Q: The target is 5-hydroxyisourate hydrolase from Beauveria.

Target sequence: MATEKDPITCHVLDTTAGRPAANITVRLEGPESKGSTLPAEHLYTAVTDADGRVKRWQLAPGRPTTTSLAETLGAIQGPSQWRLTFDTESYFGADKTFFPEAVVVFRVEEGQHYHVPLLLSPFTFTTYRGS

Starting minibinder sequence: VSDEILEEVLRRAFEEAGLDVDFDVKDLHYQPDEDDPNDQLYWAAFYVQSGRGRLKVVVFIFVDVDDGIARIVVFVFVIDENGNQSLLRADFTQ

A: Every structure and outcome here is a computed prediction, with no experimental measurement behind it.

Q: What does F77V do in the binder's fourth strand?

A: It is predicted to strengthen binding greatly, and this mutant becomes the running best. Phenylalanine lies against target loop residues T15 and T16, whereas valine reaches only T15. Elsewhere, binder D39 gains a salt bridge to target K5, and binder F60 and F62 meet target L119 and H11, respectively, though some other contacts go. The smaller side chain may let the sheet settle more snugly.

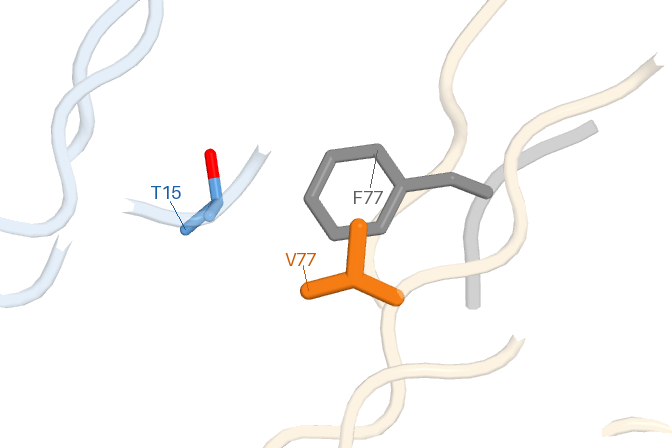
F77V beside target T15, with the old binder laid onto the new pose, the old side chain gray, the new one orange and target residues blue. In every panel, a dashed line is a polar contact in that particular model; some don't hold up in repeat predictions, and the text doesn't count them.

Q: With V77 kept, what about D39L in the second strand?

A: Predicted affinity is much lower, so D39 stays. The aspartate forms salt bridges with target K5 and R53, while leucine only grazes target K5 and S131. A hydrocarbon side chain cannot complement those positive charges, which probably explains the loss.

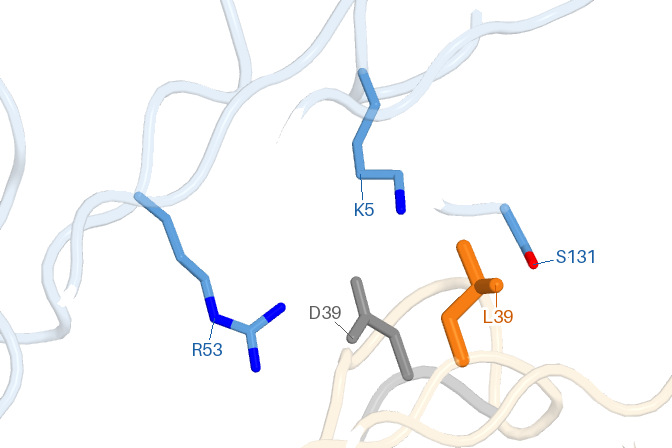
D39L with target K5, R53 and S131.

Q: How does Q31D fare in the first strand?

A: The modelled interface improves, and the running best now carries F77V+Q31D. Both side chains rest against target D51, but the mutant adds a backbone hydrogen bond to target R53. It also brings a negative charge near D51, which would normally be unfavorable. The backbone bond may outweigh that repulsion.

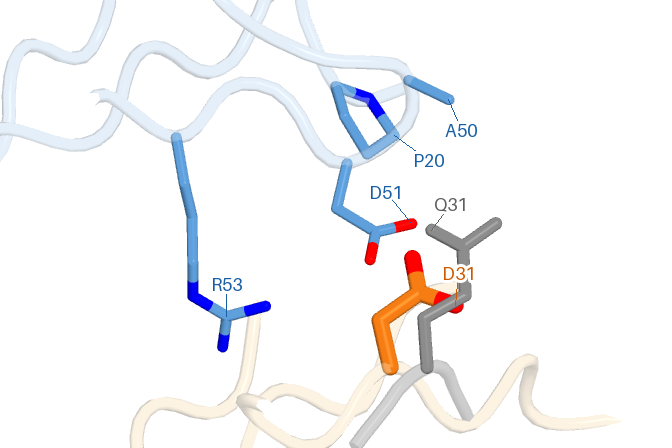
Q31D among target P20, A50, D51 and R53.

Q: What happens with D36E+A45E, in a binder loop and the second strand?

A: The modelled interaction gets much weaker, and neither substitution is kept. Binder position 36 retains its salt bridge to target K5, while position 45 trades contact with target G18 for a glancing touch on A17. Binder D39 loses its bridge to target K5, and binder F60 leaves target L119. A long, charged side chain may fit poorly at 45, but the effects are not separated.

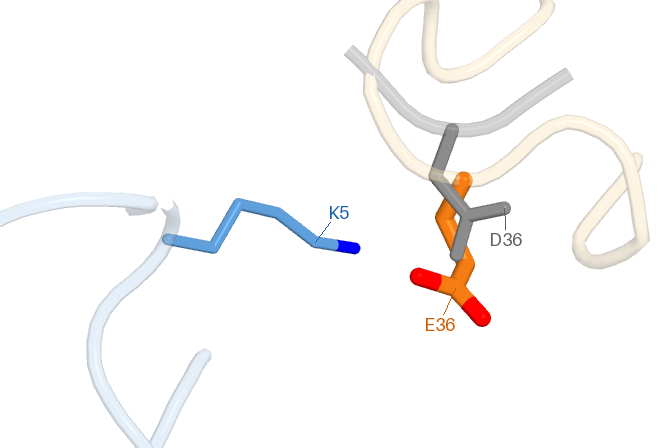
D36E next to target K5.

Q: And V65I in the third strand?

A: Predicted affinity is about the same, and the running best keeps V65. Neither valine nor isoleucine makes lasting contact with the target, so the extra carbon presumably has nothing to engage.

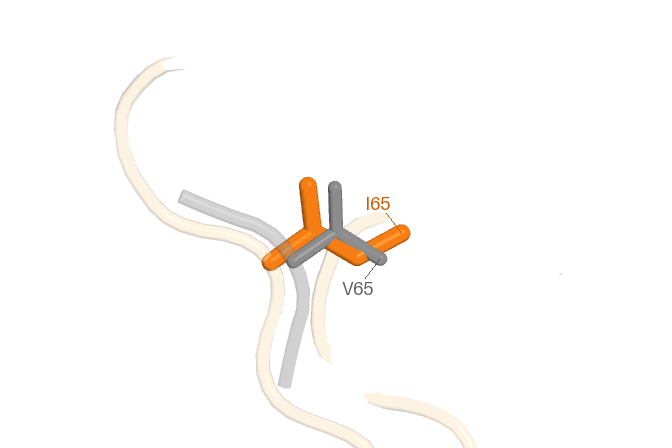
V65I, with no target residue near enough to be drawn.

Q: What comes of D33Y+R89Y, in a binder loop and the fifth strand?

A: The pair is expected to reduce affinity sharply and is dropped. Binder Y33 lies against target K5, R53 and K55 but cannot make the aspartate's salt bridges to the lysines. Binder R89 rests on target Y128, which its replacement only brushes. Lost charge pairing is a plausible cause, although either substitution could contribute.

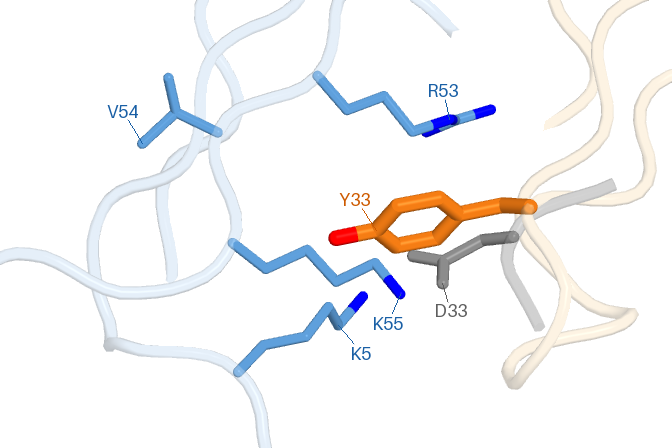
D33Y with target K5, R53, V54 and K55.

Q: How about F75M in the fourth strand?

A: The modelled interface deteriorates badly, so F75 remains. Methionine still reaches target L119 and Y128, as phenylalanine does, but binder F60 loses target L119 and binder F62 loses target P117. A flat, rigid ring may support this hydrophobic cluster in a way that a flexible chain cannot.

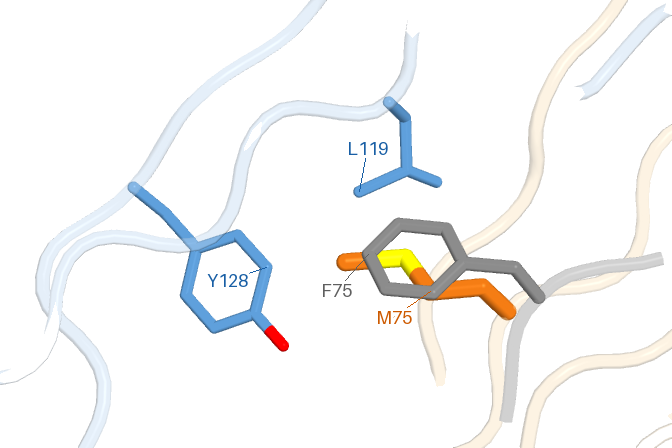
F75M beside target L119 and Y128.

Q: What does L41P do in the second strand?

A: It is predicted to weaken binding greatly, and L41 is retained. Either residue touches target H11, but with proline, binder F60 loses target G18 and R19, and binder D35 loses its salt bridge to target K55. Proline restricts the backbone and lacks the amide hydrogen used in strand pairing, so it may distort the sheet and displace other side chains.

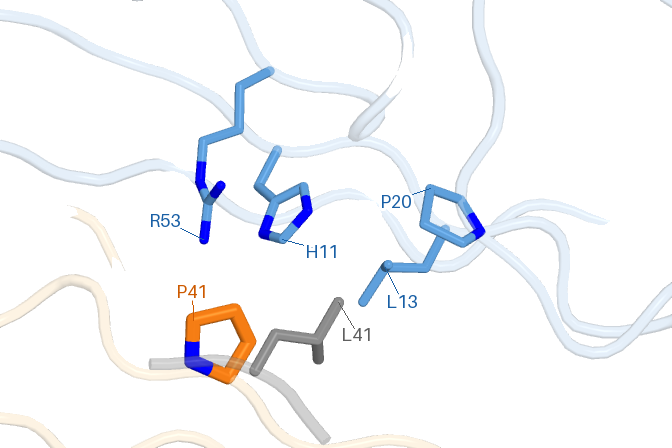
L41P among target H11, L13, P20 and R53.

Q: Back at binder position 75, what about F75I?

A: Predicted affinity is lower, and the running best is unchanged. Isoleucine keeps the contact with target L119 but misses Y128, and binder F60 again parts from L119. Isoleucine generally suits strands, yet it seems to lack the reach of phenylalanine here.

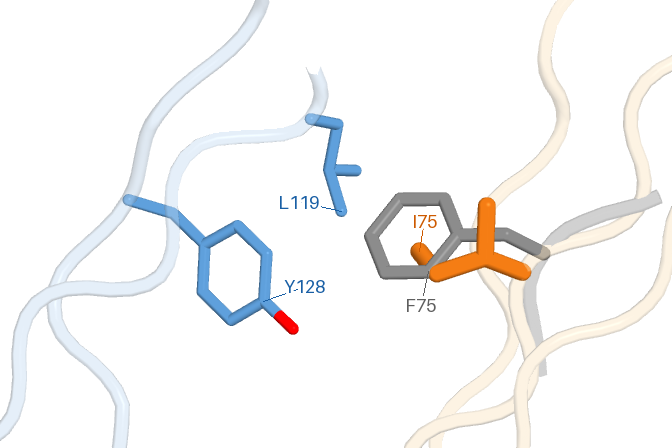
F75I with target L119 and Y128.

Q: How does F62L+L87P fare, in the third and fifth strands?

A: The modelled interaction gets weaker, so this mutant is set aside. Binder L62 keeps the ring's contacts with target L13 and P117 but loses H11. Binder position 87 gives up a faint touch on target T126, and nearby binder Q85 loses its hydrogen bond to target T15. Proline may disturb the fifth strand, though this pair alone cannot assign the blame.

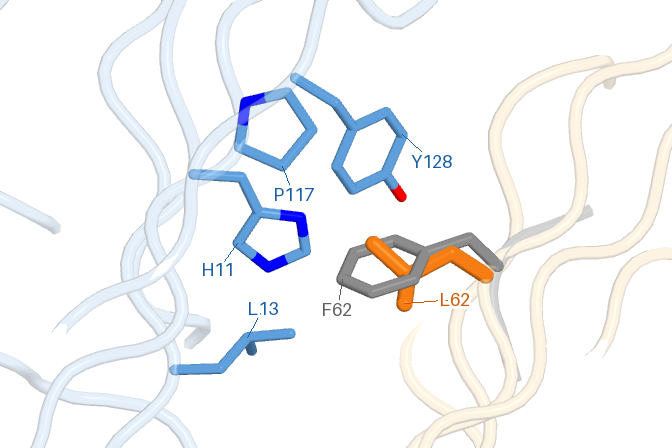
F62L with target H11, L13, P117 and Y128.

Q: And D31T+F62L, in the first and third strands?

A: This pair is expected to enhance affinity, and both join V77 in the running best. Binder T31 keeps the contact with target D51 and the backbone hydrogen bond to target R53 without placing like charges together. Binder L62 again loses target H11, while binder L41 gains target L13, binder F60 gains target D14, and binder P32 adds a backbone hydrogen bond to R53. Relief of repulsion may help, though neither substitution is isolated. Since L62 is tolerated here, L87P looks the likelier problem in the previous mutant.

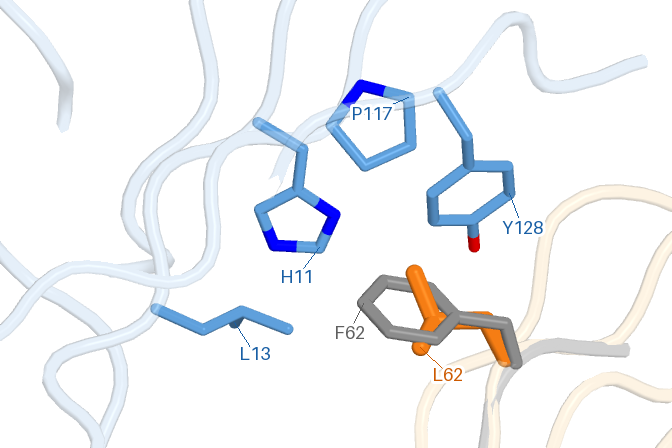
F62L amid target H11, L13, P117 and Y128.

Q: What about L62F+Q85R, in the third and fifth strands?

A: The modelled interaction is about as strong as before, so L62 and Q85 stay. Binder F62 regains target H11. Binder R85 preserves the hydrogen bonds to target T15 and T16, adds one to S121 and touches T124. Meanwhile, binder L41 loses target L13 and binder I79 loses target T16, so gains and losses may cancel.

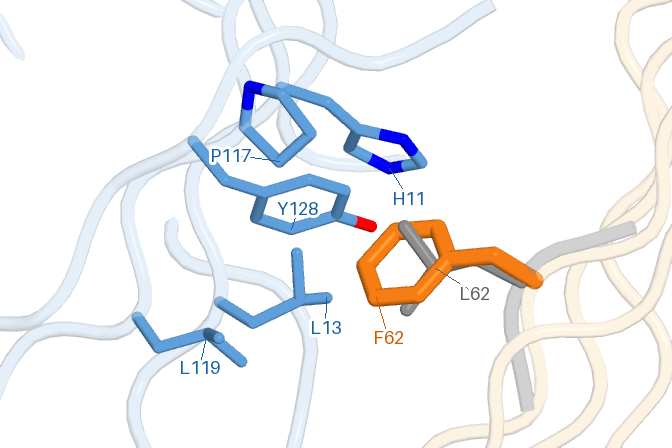
L62F with target H11, L13, P117, L119 and Y128.

Q: What happens with D33S+F60Y, in a binder loop and the third strand?

A: Predicted affinity is far lower, and neither is carried forward. Serine gives up the salt bridges to target K5 and K55. Tyrosine adds hydrogen bonds to the backbone of target D14 and R19 but loses the phenylalanine's contacts with G18 and L119. The new bonds apparently do not repay the losses, though each substitution's share is unknown.

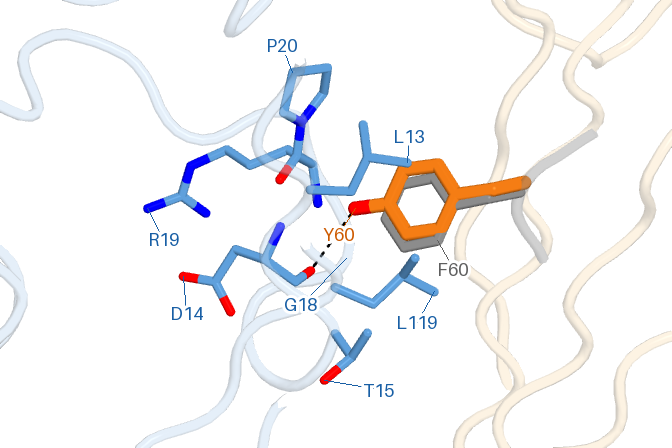
F60Y among target L13, D14, T15, G18, R19, P20 and L119.

Q: How does P32A+D33R do, where the first strand runs into a loop?

A: The modelled interface deteriorates severely, leaving the running best as it is. Arginine puts a positive charge beside target K5, R53 and K55, where aspartate offers a negative one. Binder positions 31 and 32 lose their backbone hydrogen bonds to R53, and binder D39 loses its bridge to K5. Repulsion is a likely cause, and removing proline may also loosen this segment.

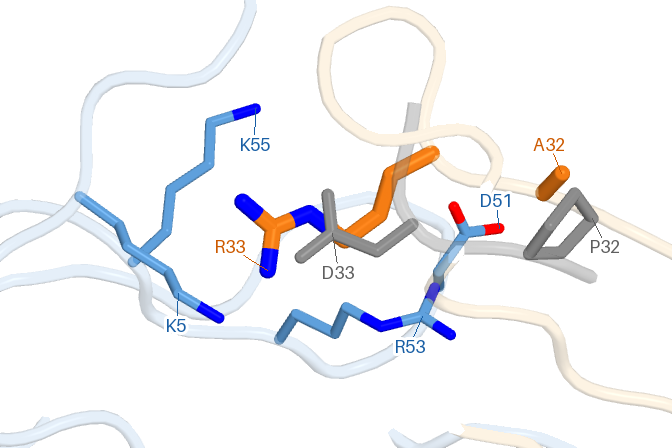
P32A+D33R with target K5, D51, R53 and K55.

Q: What does F75L do in the fourth strand?

A: It is expected to reduce affinity greatly, so F75 stays. Leucine touches target L119 but not Y128. Farther away, binder T31 and P32 lose their backbone hydrogen bonds to target R53, and binder D33 loses its bridge to target K5. With methionine and isoleucine also falling short, this site seems to need the ring's shape as well as its hydrophobicity.

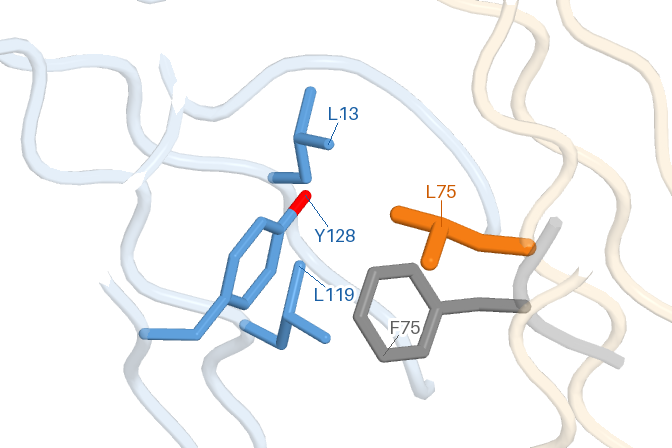
F75L beside target L13, L119 and Y128.

Q: And E34D, in the loop after the first strand?

A: Predicted affinity is essentially unchanged, and E34 is kept. Either acid only skims target K55, so shortening the side chain while preserving its charge probably matters little.

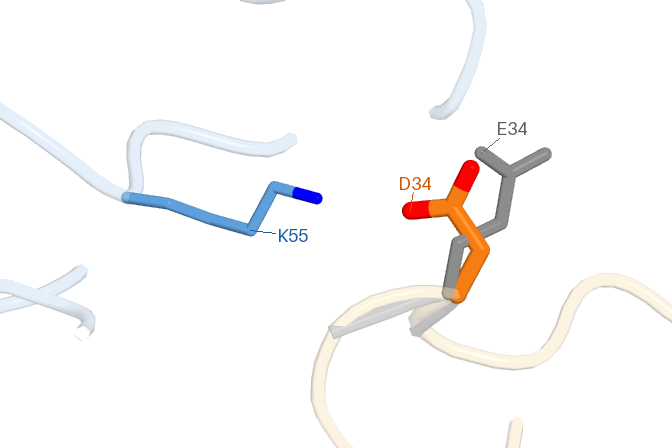
E34D near target K55.

Q: How about A45S in the second strand?

A: The modelled interaction holds about steady, and A45 remains. Alanine and serine both sit in light contact with target A17 and G18. There seems to be room for a small hydroxyl group, but no evident benefit from it.

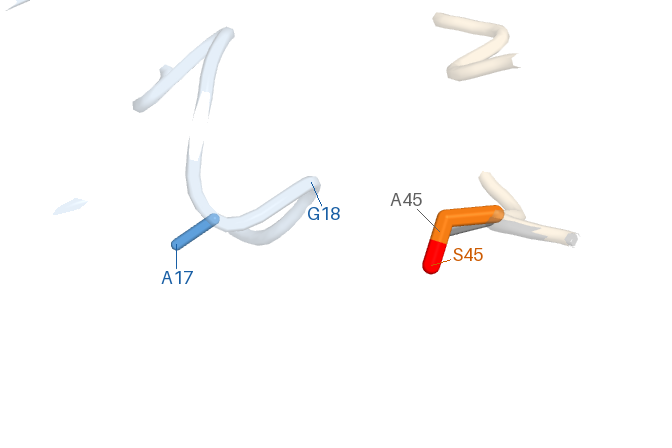
A45S next to target A17 and G18.

Q: What comes of W43Q, in the same strand?

A: It is predicted to weaken binding substantially and is not kept. Tryptophan spreads across target G18, R19 and P20, which glutamine hardly reaches, and binder P32 also loses its backbone hydrogen bond to target R53. The broad indole ring probably covers this stretch as a slim polar side chain cannot.

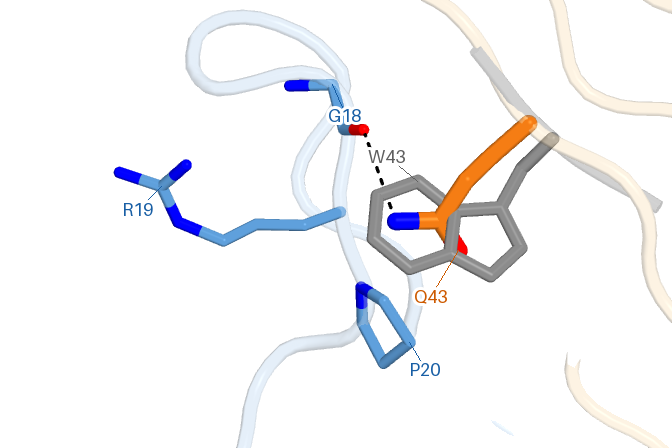
W43Q with target G18, R19 and P20.

Q: Which design is best overall?

A: The one carrying Q31T+F62L+F77V relative to the start. Its predicted affinity is far higher than the starting design's, and its interface is modelled with confidence.

Its sequence is: VSDEILEEVLRRAFEEAGLDVDFDVKDLHYTPDEDDPNDQLYWAAFYVQSGRGRLKVVVFILVDVDDGIARIVVFVVVIDENGNQSLLRADFTQ

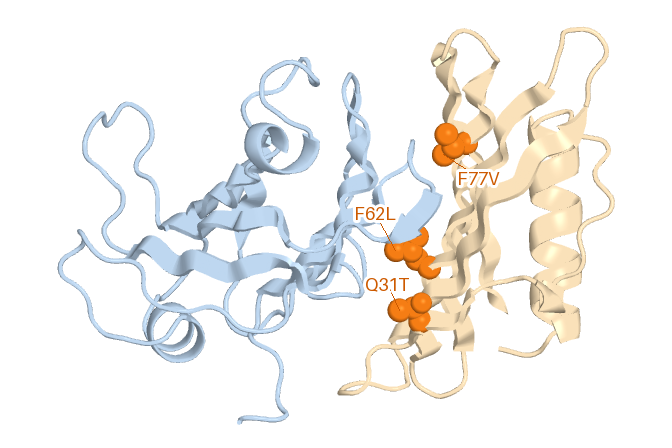
The whole final complex, with the target pale blue, the binder pale orange and the side chains that differ from the start as orange spheres.

Q: What does this target want from a binder?

A: The predictions favor a sheet with a hydrophobic face, flanked by acidic residues. On that face, binder W43 covers target G18 to P20, binder F75 spans target L119 and Y128, and binder F60 lies over target L13 and the loop that follows it. Single substitutions support the aromatic rings at 43 and 75, while the evidence for F60 comes only from its contacts and a paired change. Bigger is not always favored: valine outranks phenylalanine at binder position 77, and either leucine or phenylalanine can serve at 62.

The target's basic patch of K5, R53 and K55 pairs with binder D33, D35, D36 and D39, with the clearest evidence for D39. Beside them, the best design has a neutral threonine at 31 facing target D51, and backbone hydrogen bonds from positions 31 and 32 to target R53.

The predictions argue against removing the negative charge at binder position 39 and probably 33, replacing F75 with a nonaromatic hydrophobic side chain, or trading W43 for a smaller polar one. They also disfavor proline at strand position 41 and probably 87, and suggest, less firmly, keeping position 45 small.